Amino acid replacements in an antibody Fv against an HTH luxR-type protein

The target was an HTH luxR-type domain-containing protein from Streptosporangiaceae, possibly a single domain of it.

Target sequence: MSFSEVVARSEVARSEVVRKELDIERAGLTDDELLLLAELAKGVTVDRVGRRLDVSGRTVRRRLRGICDRIGVATAIEAVAWAARRRLI

Starting Fv, with heavy (H:) and light (L:) chains each numbered sequentially: VH: QVQLQETGGGLVQPGGSMKISCVTSGFTFSDYYMSWVRQSPGKGLEWVAEIENKSDGGTTYYAPSVKGRFTVSRDDSQNMVYLQMNNLRAEDTGIYYCAQVNDSSDAMDYWGQGTTVTVSS VL: DIVLTQTPLTLPVSPGQRATISCRASQSLVKFDEKFLNWYQQKPGQPPKLLVHAATNLASGVPARFSGSGSGTDFTLTIHPVEPEDFATYYCQQAIIKPYTFGGGTKLEIK

The two are predicted to dock like this:
């Protein structure tokens, strides 16, 4: 393996690590999911979030449960705090 | 194996009251939202009411046509959902179905056979 | 309230043919990359039966000759080939926002 090949491999590996860190930081949440959390952060009810997003409150609850599972928290307030600490909302 | 059966329908005069019931089996009832859907003669299907499972708050929702007159409730110990109908009108006449709401799609996955409510003088 | 308009009102077809039923919504039924449109089949004297959920997903036990498609405000249920047991009324239903609403139905009739 030449010196140039070693350097190229290191640069590719470094780029992949940075991408993985960004994915981990967002935990794969979509912009709509982050918007859902941003609306909850305003202290409004799940039903009011649903009206603002033009979906049922059940859809909001289902998506919120999916968000909580994905980021490893138990409650909506924990999910909002998680996203706020990361400045995603 | 999922079974739903409505009972309690019949003839009632306008302004009267009636309570219909739905007994269920074959699934963990306490985990599911339940809906009432009616079908009137010559018309299609109309969603009437829904009740959440208790873990999500047990919140009730109503179509505008019945809000303030109908009350949906559940008894998880008996695997039953109820619809109390007050101040009944002719336009409330129809077949009333209870349905299990799918927890991932909000589709009404399983339906009972229906009970007929007739509001007539 | 979201209005669902089904066309045609009555669809005469022969067994073996293709049936195409349309449902148009007064506003988009797509959010979170989900399609909040369901299809039901109803035969006389029976309750509705779920056929398709989320626009494209066949419910358990539904034959592959049924398929759902569409997005936004325009959705389609296709039956190909039509079998004798498929003559029934078909309803679309939106589940995006309460009150949930149904289309007026399409009656599939033998030609």
């Amino acid at each position: 393996m030449s010196f140039s090949e070693v350097v190229a491999r290191s640069e590719v590996a470094r780029s992949e690590v940075v991408r993985k860190e960004l994915d981990i930081e967002r935990a794969g949440l979509t912009d709509d999911e982050l918007l859902l959390l941003a609306e909850l952060a305003k202290g409004v009810t799940v039903d009011r979030v649903g009206r603002r997003l033009d979906v049922s409150g059940r859809t909001v609850r289902r998506r919120l449960r999916g968000i909580c599972d994905r980021i490893g928290v138990a409650t909506a307030i924990e999910a909002v705090a998680w996203a706020a600490r990361r400045r995603l909302i | 194996q999922v079974q739903l059966q409505e009972t309690g329908g019949g003839l009632v005069q306008p302004g009267g009251s009636m309570k219909i019931s739905c007994v269920t089996s074959g699934f963990t009832f306490s985990d599911y939202y339940m809906s009432w859907v009616r079908q009137s003669p010559g018309k299609g299907l109309e969603w009437v009411a829904e009740i959440e499972n208790k873990s999500d708050g047990g919140t009730t929702y109503y179509a505008p046509s019945v809000k303030g007159r109908f009350t949906v409730s559940r008894d998880d110990s008996q695997n039953m959902v109820y619809l109390q109908m007050n101040n009944l009108r002719a336009e409330d006449t129809g077949i009333y179905y209870c349905a299990q709401v799918n927890d991932s799609s909000d589709a009404m996955d399983y339906w009972g056979q229906g009970t007929t409510v007739t509001v007539s003088s | 309230d979201i209005v669902l308009t089904q066309t045609p009102l009555t669809l005469p077809v022969s067994p073996g043919q293709r049936a195409t039923i349309s449902c148009r919504a007064s506003q988009s039924l797509v959010k979170f990359d989900e399609k909040f449109l369901n299809w039901y089949q109803q035969k006389p004297g029976q309750p509705p039966k779920l056929l398709v959920h989320a626009a494209t997903n066949l419910a358990s036990g539904v034959p592959a000759r049924f398929s759902g498609s569409g997005s936004g405000t325009d959705f389609t249920l296709t039956i190909h080939p039509v079998e004798p047991e498929d003559f029934a009324t078909y309803y679309c239903q939106q589940a995006i926002i309460k009150p949930y609403t149904f289309g007026g139905g399409t009656k599939l009739e033998i030609k």

All structures and binding effects described here were computed, and none was measured.

The first candidate changed L:phenylalanine 36 to arginine in CDR-L1, and predicted affinity decreased. L:Phe36 had rested against the target's Thr59 (target residues carry no prefix). The candidate could not be placed reliably on the target, so its contacts were unknown. A positive charge near Arg62 may have been unfavorable in this setting. The starting Fv remained the parent sequence, the best design so far and the basis for further replacements.

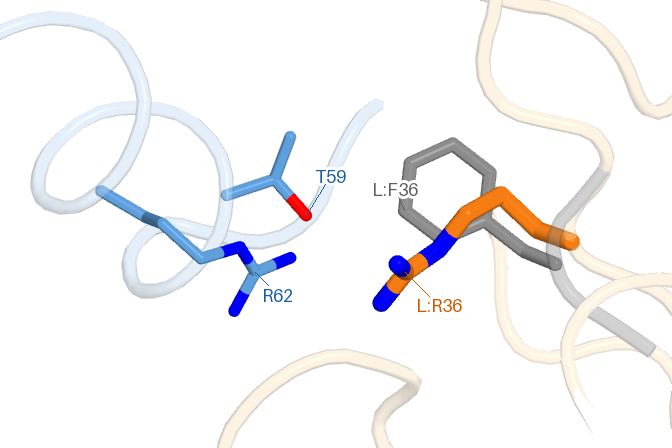
L:Phenylalanine 36 to arginine near Thr59 and Arg62, with the old side chain in gray, the new one in orange and target residues in blue. Only one of the repeated predictions is pictured each time, with dashes for its possible hydrogen bonds; a bond that most other predictions lack is treated as absent in the text.

Next, H:aspartate 103 to threonine in CDR-H3 was combined with L:phenylalanine 36 to arginine. The pair was predicted to be severely damaging. H:Asp103 had made a backbone hydrogen bond to Arg58, but no dependable model showed what became of it. Removing an acid while adding a base made the Fv more positive, plausibly a poor match for this arginine-rich surface.

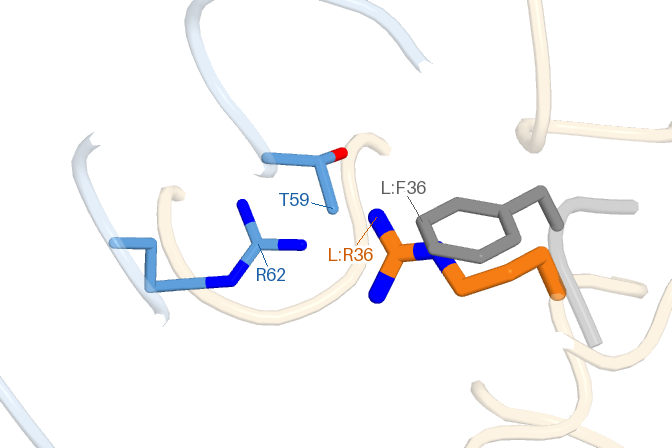
L:Phenylalanine 36 to arginine, one of the paired replacements, with Thr59 and Arg62.

Another candidate joined H:serine 104 to glutamate, also in CDR-H3, with L:phenylalanine 36 to arginine. Predicted affinity decreased. H:Ser104 had formed a backbone hydrogen bond to Arg62, and the new binding arrangement was uncertain. The glutamate balanced the arginine's charge on paper, yet did not rescue it, so the parent sequence was retained.

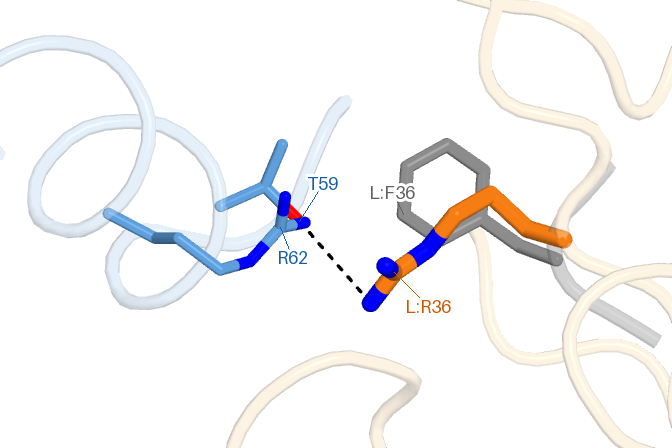
L:Phenylalanine 36 to arginine beside Thr59 and Arg62, in the candidate also carrying H:Glu104.

Replacing H:serine 55 with alanine in CDR-H2 was predicted to be tolerated, with essentially no change. Neither side chain touched the target consistently, which probably made the hydroxyl dispensable. H:Asp103 gained a salt bridge to Arg58 elsewhere, without an overall benefit, and the alanine was not kept.

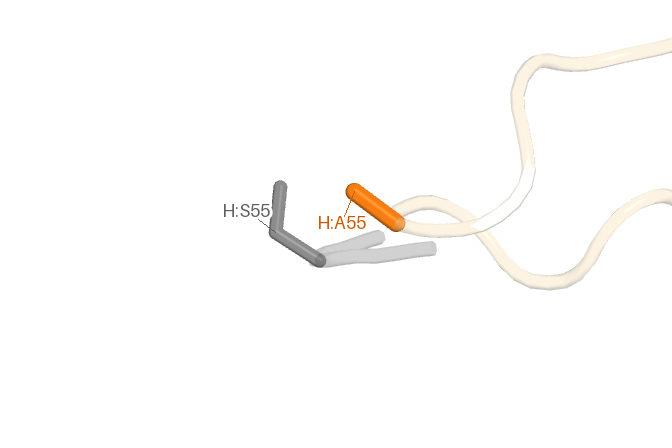
H:Serine 55 to alanine, with no target residue close enough to be drawn.

With L:glutamate 34 to leucine in CDR-L1, predicted affinity decreased. L:Glu34 had formed salt bridges with Arg62 and Arg63. Leucine is similar in size but has no charge to offer these arginines. That was the likely cost, although the candidate gave no trustworthy complex to inspect.

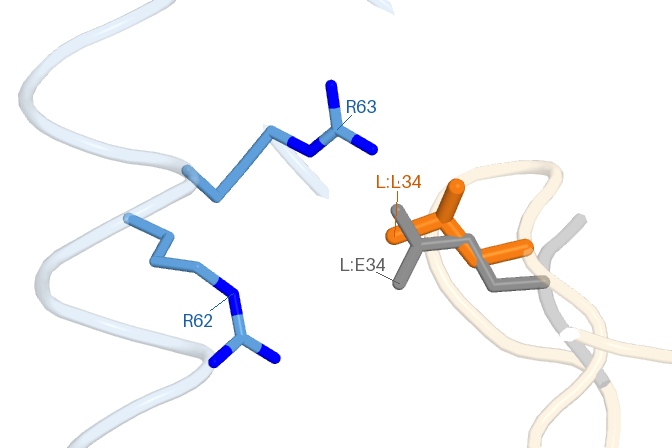
L:Glutamate 34 to leucine next to Arg62 and Arg63.

The following candidate carried H:glutamate 52 to lysine in CDR-H2 and L:lysine 31 to tyrosine in CDR-L1. Together they were predicted to be highly damaging. H:Glu52 had paired with Arg61, while L:Lys31 had lain against Leu53 and Val55. Reversing the charge opposite Arg61 could have turned attraction into repulsion, and a rigid ring might have fitted poorly where a flexible chain had been. The complex was not confidently modelled, and the two effects could not be separated.

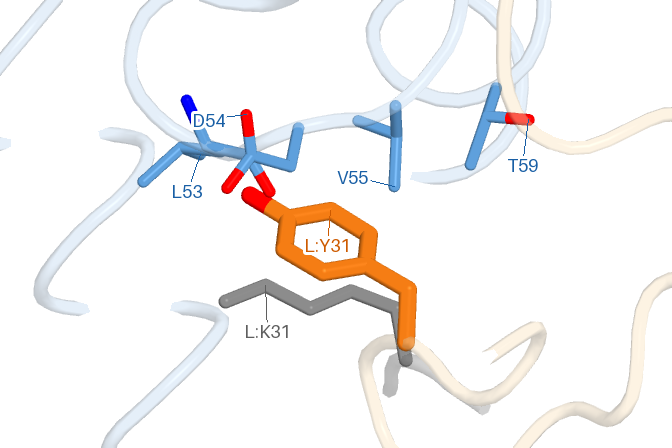
L:Lysine 31 to tyrosine, laid onto the parent's pose, with Leu53, Asp54, Val55 and Thr59.

On its own, H:aspartate 103 to threonine was predicted to be tolerated, leaving affinity about level. The residue's backbone hydrogen bond moved from Arg58 to Arg62. Arg58 gained a salt bridge from H:Glu50, along with packing and a hydrogen bond from L:Tyr100, while L:Phe32 lost its backbone hydrogen bond to Arg63. These shifts apparently balanced out, suggesting that position 103 did not need an acid. The parent sequence stayed the same.

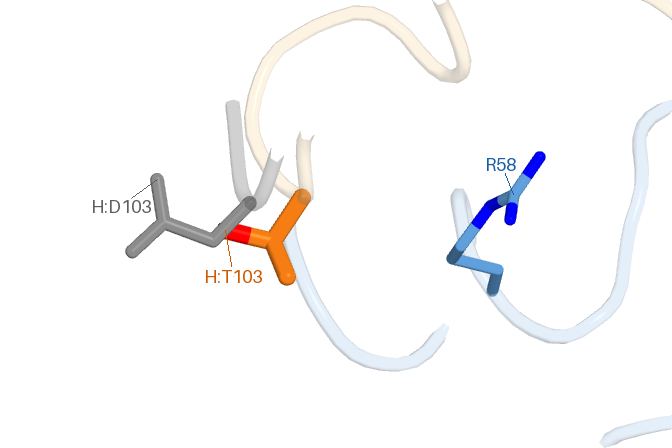
H:Aspartate 103 to threonine with Arg58.

Changing H:serine 104 to glutamine left predicted affinity about the same. The backbone hydrogen bond to Arg62 disappeared, and the longer glutamine only grazed that residue. The bond therefore seemed to contribute little, and the replacement was not adopted.

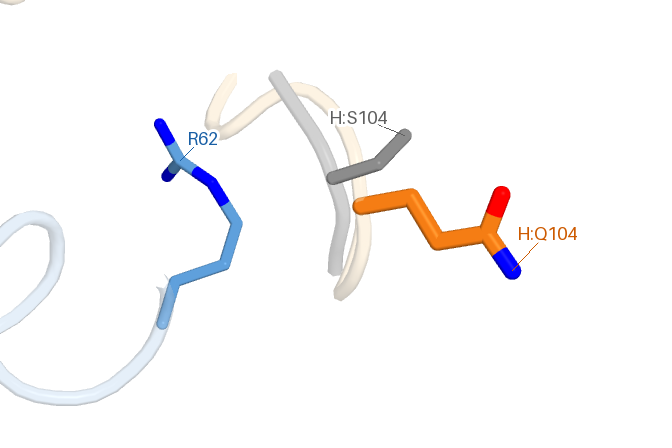
H:Serine 104 to glutamine near Arg62.

H:Aspartate 103 to threonine was then paired with H:serine 104 to glutamate, a combination predicted to be tolerated but no better than the parent sequence. H:Thr103 packed against Arg58, and both new residues made backbone hydrogen bonds to Arg62. H:Glu50 gained a salt bridge to Arg58, while H:Asp56 lost its backbone hydrogen bond to Arg61. The new glutamate formed no salt bridge, a reminder that an acid near an arginine need not pair with it. Neither replacement was carried forward from this candidate.

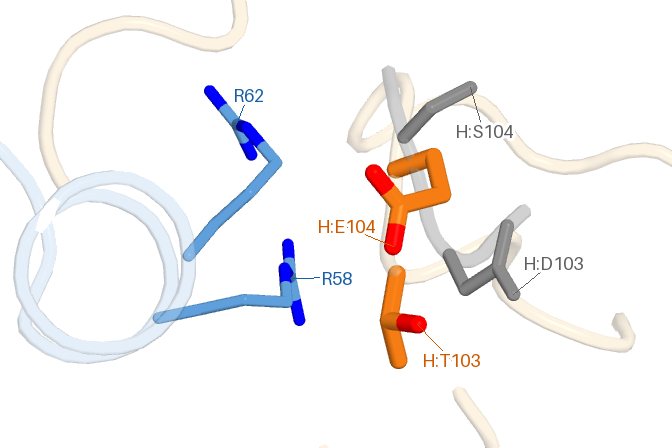
H:Aspartate 103 to threonine and H:serine 104 to glutamate, with Arg58 and Arg62.

When a candidate changed L:lysine 98 to serine in CDR-L3, predicted affinity increased greatly. The lysine had only brushed Ser56, and the serine made no persistent contact, so the position's own contacts did not explain the gain. Elsewhere, H:Glu50 formed a salt bridge with Arg58, H:Val101 packed against the same arginine, and H:Tyr61 packed against Asp47. The backbone hydrogen bonds from H:Asp103 to Arg58 and from H:Ser104 to Arg62 were lost. Removing a long, positive side chain near Arg58 may have let the Fv settle more favorably. This candidate became the parent sequence.

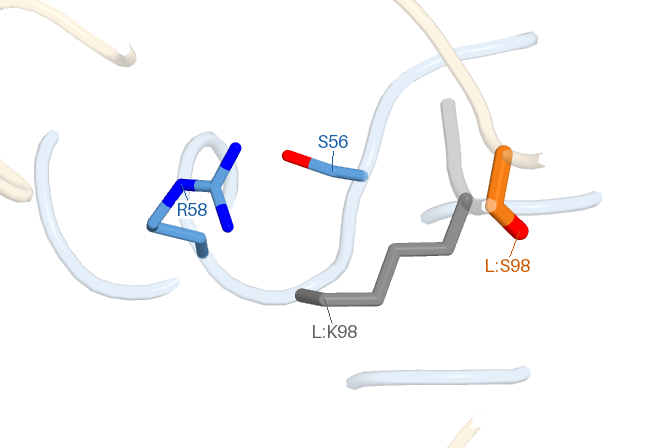
L:Lysine 98 to serine with Ser56 and Arg58.

On that background, H:tyrosine 33 to lysine in CDR-H1 was tried with L:lysine 31 to arginine. Predicted affinity decreased sharply. H:Tyr33 had packed against Arg58, whereas the lysine hardly reached it. L:Arg31 preserved the salt bridge to Asp32 that L:Lys31 made in this parent, kept the packing on Leu53 and Val55, and added a hydrogen bond to the Leu53 backbone. H:Tyr61 lost its contacts with Asp47, and H:Asp56 its backbone hydrogen bond to Arg61. Exchanging an aromatic ring for a positive charge beside Arg58 was the likelier cause, but neither replacement was tested alone.

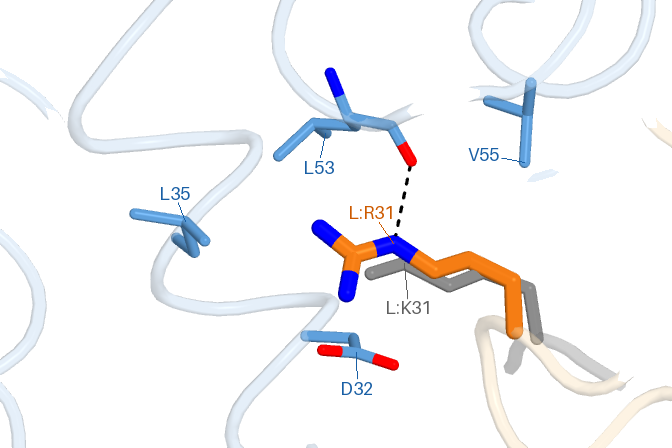
L:Lysine 31 to arginine with Asp32, Leu35, Leu53 and Val55.

The combination of H:aspartate 103 to threonine and L:phenylalanine 36 to arginine was revisited, now with L:Ser98 present. It was predicted to be advantageous. H:Thr103 kept the backbone hydrogen bond to Arg62 that aspartate made in this parent, but gave up packing on Arg58 and a salt bridge to Arg65. L:Arg36 lost the Thr59 contact and sat close to the like charge of Arg62. These local changes did not explain the improvement.

Farther away, L:Ile97 gained packing on Arg51, L:Ser98 gained a backbone hydrogen bond to it, and H:Asp106 packed against Arg58. H:Glu52 no longer sat close to the similarly charged Asp47, although the H:Tyr61 hydrogen bond to Asp47 and the H:Val101 contact with Arg58 were lost. The pair may have favored a shifted fit that was available only with serine at L:98. Neither member could be credited separately, and both joined L:Ser98 in the new parent sequence.

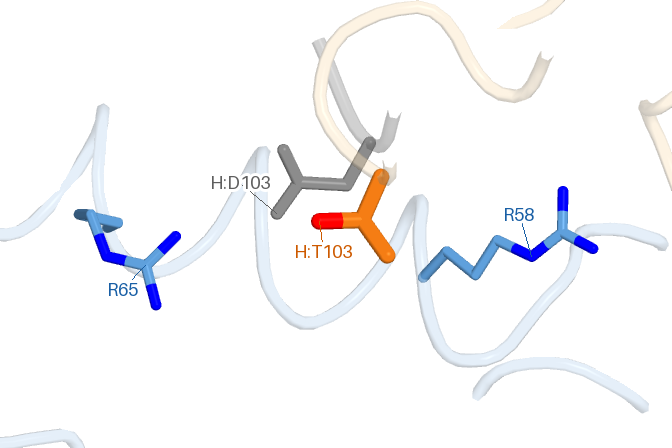
H:Aspartate 103 to threonine with Arg58 and Arg65.

The replacement of L:phenylalanine 32 with leucine in CDR-L1 was predicted to be damaging. The ring had spread across Asp32, Glu33, Leu36, Val55, Thr59 and Arg63. Leucine added a backbone hydrogen bond to Arg63 but no longer reached Glu33, Leu36 or Thr59. L:Lys31 switched its salt bridge from Asp32 to Asp54, and packing was lost between L:Ile96 and Val55 and between L:Ile97 and Arg51. Hydrophobicity alone seemed insufficient where a broad ring had filled the space.

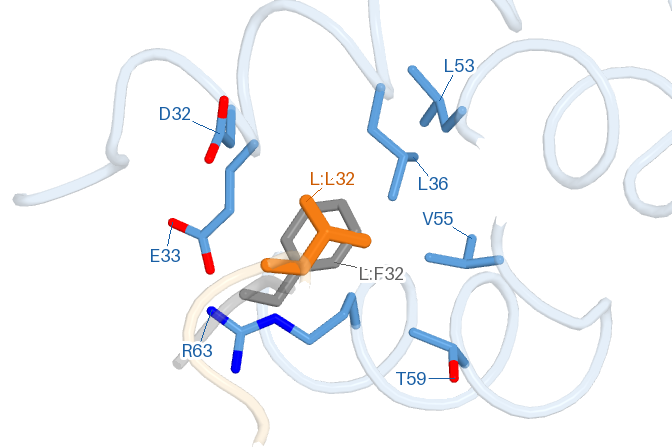
L:Phenylalanine 32 to leucine among Asp32, Glu33, Leu36, Leu53, Val55, Thr59 and Arg63.

H:Serine 55 to alanine, repeated on the current parent sequence, was predicted to be tolerated with no real change. Once again neither residue made a lasting contact, consistent with a position outside the binding surface. Serine was retained.

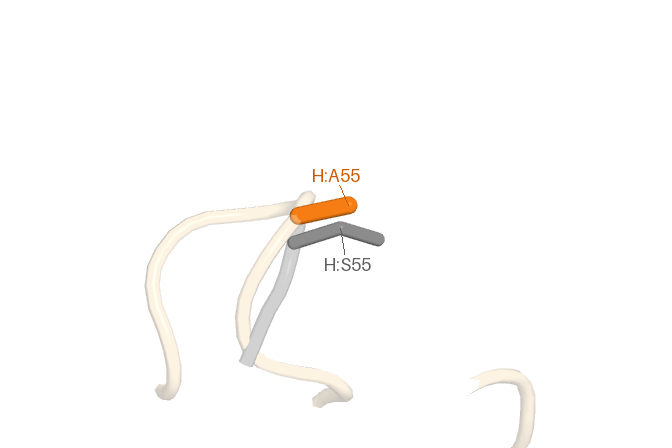
H:Serine 55 to alanine on the updated parent, with no target residue near enough to show.

Predicted affinity decreased when L:isoleucine 97 was changed to leucine in CDR-L3. Leucine still touched Asp54 and Val55 but not Arg51, and neighboring L:Ser98 lost its hydrogen bonds to that arginine. The salt bridge from L:Lys31 to Asp32 also went, and H:Glu52 again approached Asp47; a regained hydrogen bond from H:Tyr61 did not compensate. The two side chains differ only in where they branch, so isoleucine's shape probably helped hold the loop against Arg51.

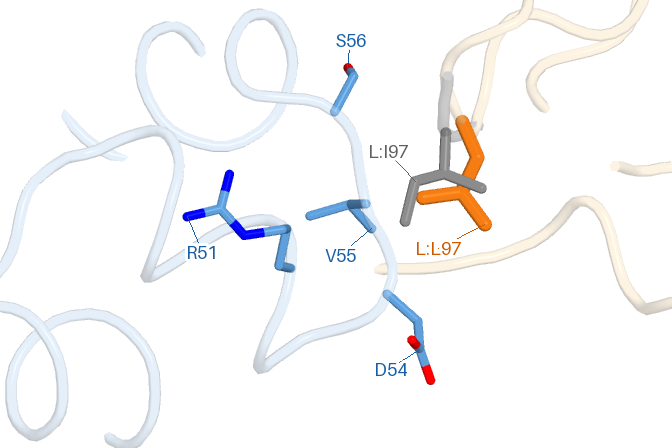
L:Isoleucine 97 to leucine with Arg51, Asp54, Val55 and Ser56.

At the adjacent position, L:isoleucine 96 to proline was predicted to be damaging. The main-chain hydrogen bond with Ser56 survived, but the packing on Val55 did not. New contacts, including H:Glu50 and H:Val101 packing on Arg58, came at the expense of those from H:Asp106 to Arg58, L:Lys31 to Asp32 and L:Ile97 to Arg51, although the H:Asp106 loss involved only packing. Proline's compact ring likely could not cover Val55 as isoleucine had, and it may also have constrained the loop.

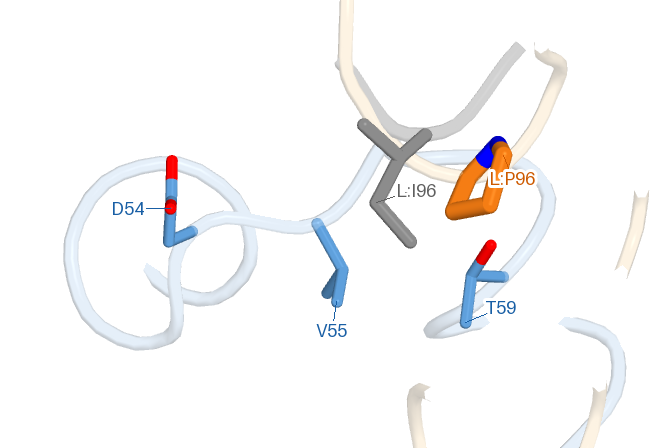
L:Isoleucine 96 to proline with Asp54, Val55 and Thr59.

For H:aspartate 106 to glutamate in CDR-H3, predicted affinity decreased steeply. Aspartate had bridged Arg58 and Arg62. Glutamate kept the salt bridge to Arg62 and the packing on Arg58, but lost the Arg58 salt bridge and hydrogen-bonded to Thr59 instead. H:Thr103, L:Lys31 and L:Ile97 lost their respective contacts with Arg62, Asp32 and Arg51, despite gains for H:Asp56 and L:Tyr100. Since the charge was unchanged, the extra methylene group probably put the carboxylate out of position.

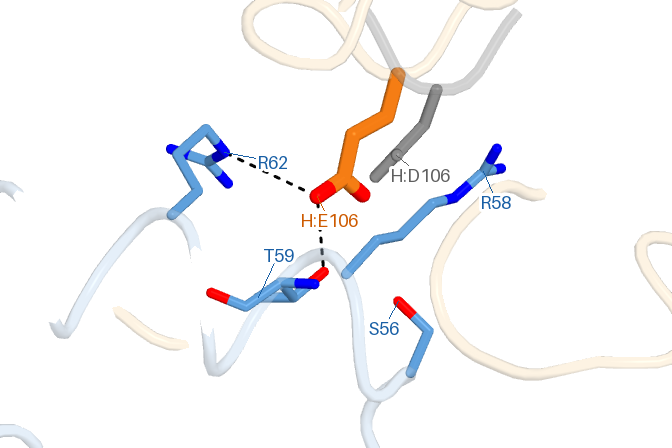
H:Aspartate 106 to glutamate with Ser56, Arg58, Thr59 and Arg62.

Changing H:glutamate 50 to methionine in CDR-H2 was predicted to be very damaging. H:Glu50 had formed a salt bridge with Arg58, which uncharged methionine cannot do. No reliable complex emerged, so the loss of that pairing remained a likely explanation only.

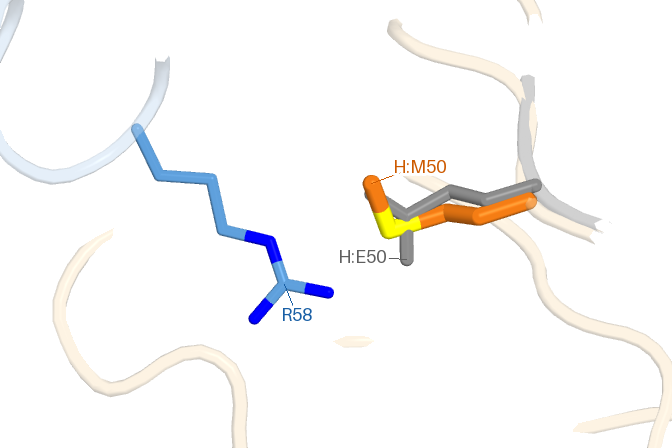
H:Glutamate 50 to methionine, laid onto the parent's pose, with Arg58.

The best design overall carried L:lysine 98 to serine, H:aspartate 103 to threonine and L:phenylalanine 36 to arginine. Its predicted affinity was far higher than that of the starting Fv, and its interface was modelled with moderate confidence.

Final sequence: VH: QVQLQETGGGLVQPGGSMKISCVTSGFTFSDYYMSWVRQSPGKGLEWVAEIENKSDGGTTYYAPSVKGRFTVSRDDSQNMVYLQMNNLRAEDTGIYYCAQVNTSSDAMDYWGQGTTVTVSS VL: DIVLTQTPLTLPVSPGQRATISCRASQSLVKFDEKRLNWYQQKPGQPPKLLVHAATNLASGVPARFSGSGSGTDFTLTIHPVEPEDFATYYCQQAIISPYTFGGGTKLEIK

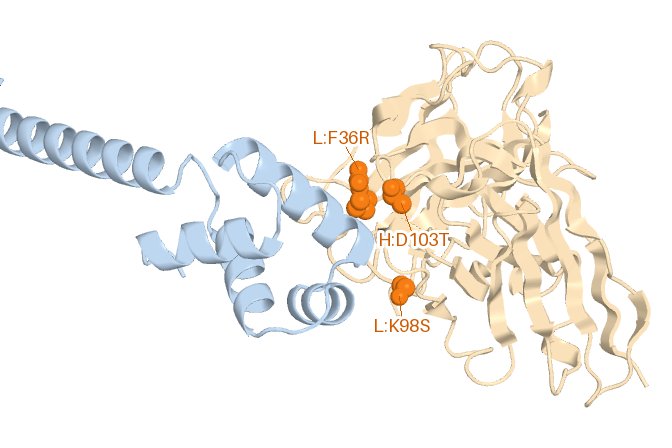
The final complex, with the target in pale blue, the Fv in pale orange and side chains that differ from the start as orange spheres.

The predictions favored well-placed acids opposite the target's helical arginines: H:Glu50 at Arg58, the short H:Asp106 between Arg58 and Arg62, and L:Glu34 at Arg62 and Arg63. H:Glu52 at Arg61 and the H:Tyr33 ring against Arg58 also appeared worth keeping, though each was replaced only as part of a pair. Around the target's Asp54 to Ser56 loop and its flanking helices, shape mattered. The models preferred a broad aromatic at L:32, isoleucines at L:96 and L:97, and a small, uncharged serine at L:98 near Arg51, with L:Lys31 supplying a positive partner for Asp32. H:55 and H:104 accepted other side chains without benefit.

The predictions argued against neutralizing the acids at H:50 and L:34, lengthening the one at H:106, or trimming and reshaping the light chain's hydrophobic side chains at positions 32, 96 and 97. They also generally disfavored added positive charge facing the arginines. L:Arg36 was the exception, favored only in the company of both H:Thr103 and L:Ser98.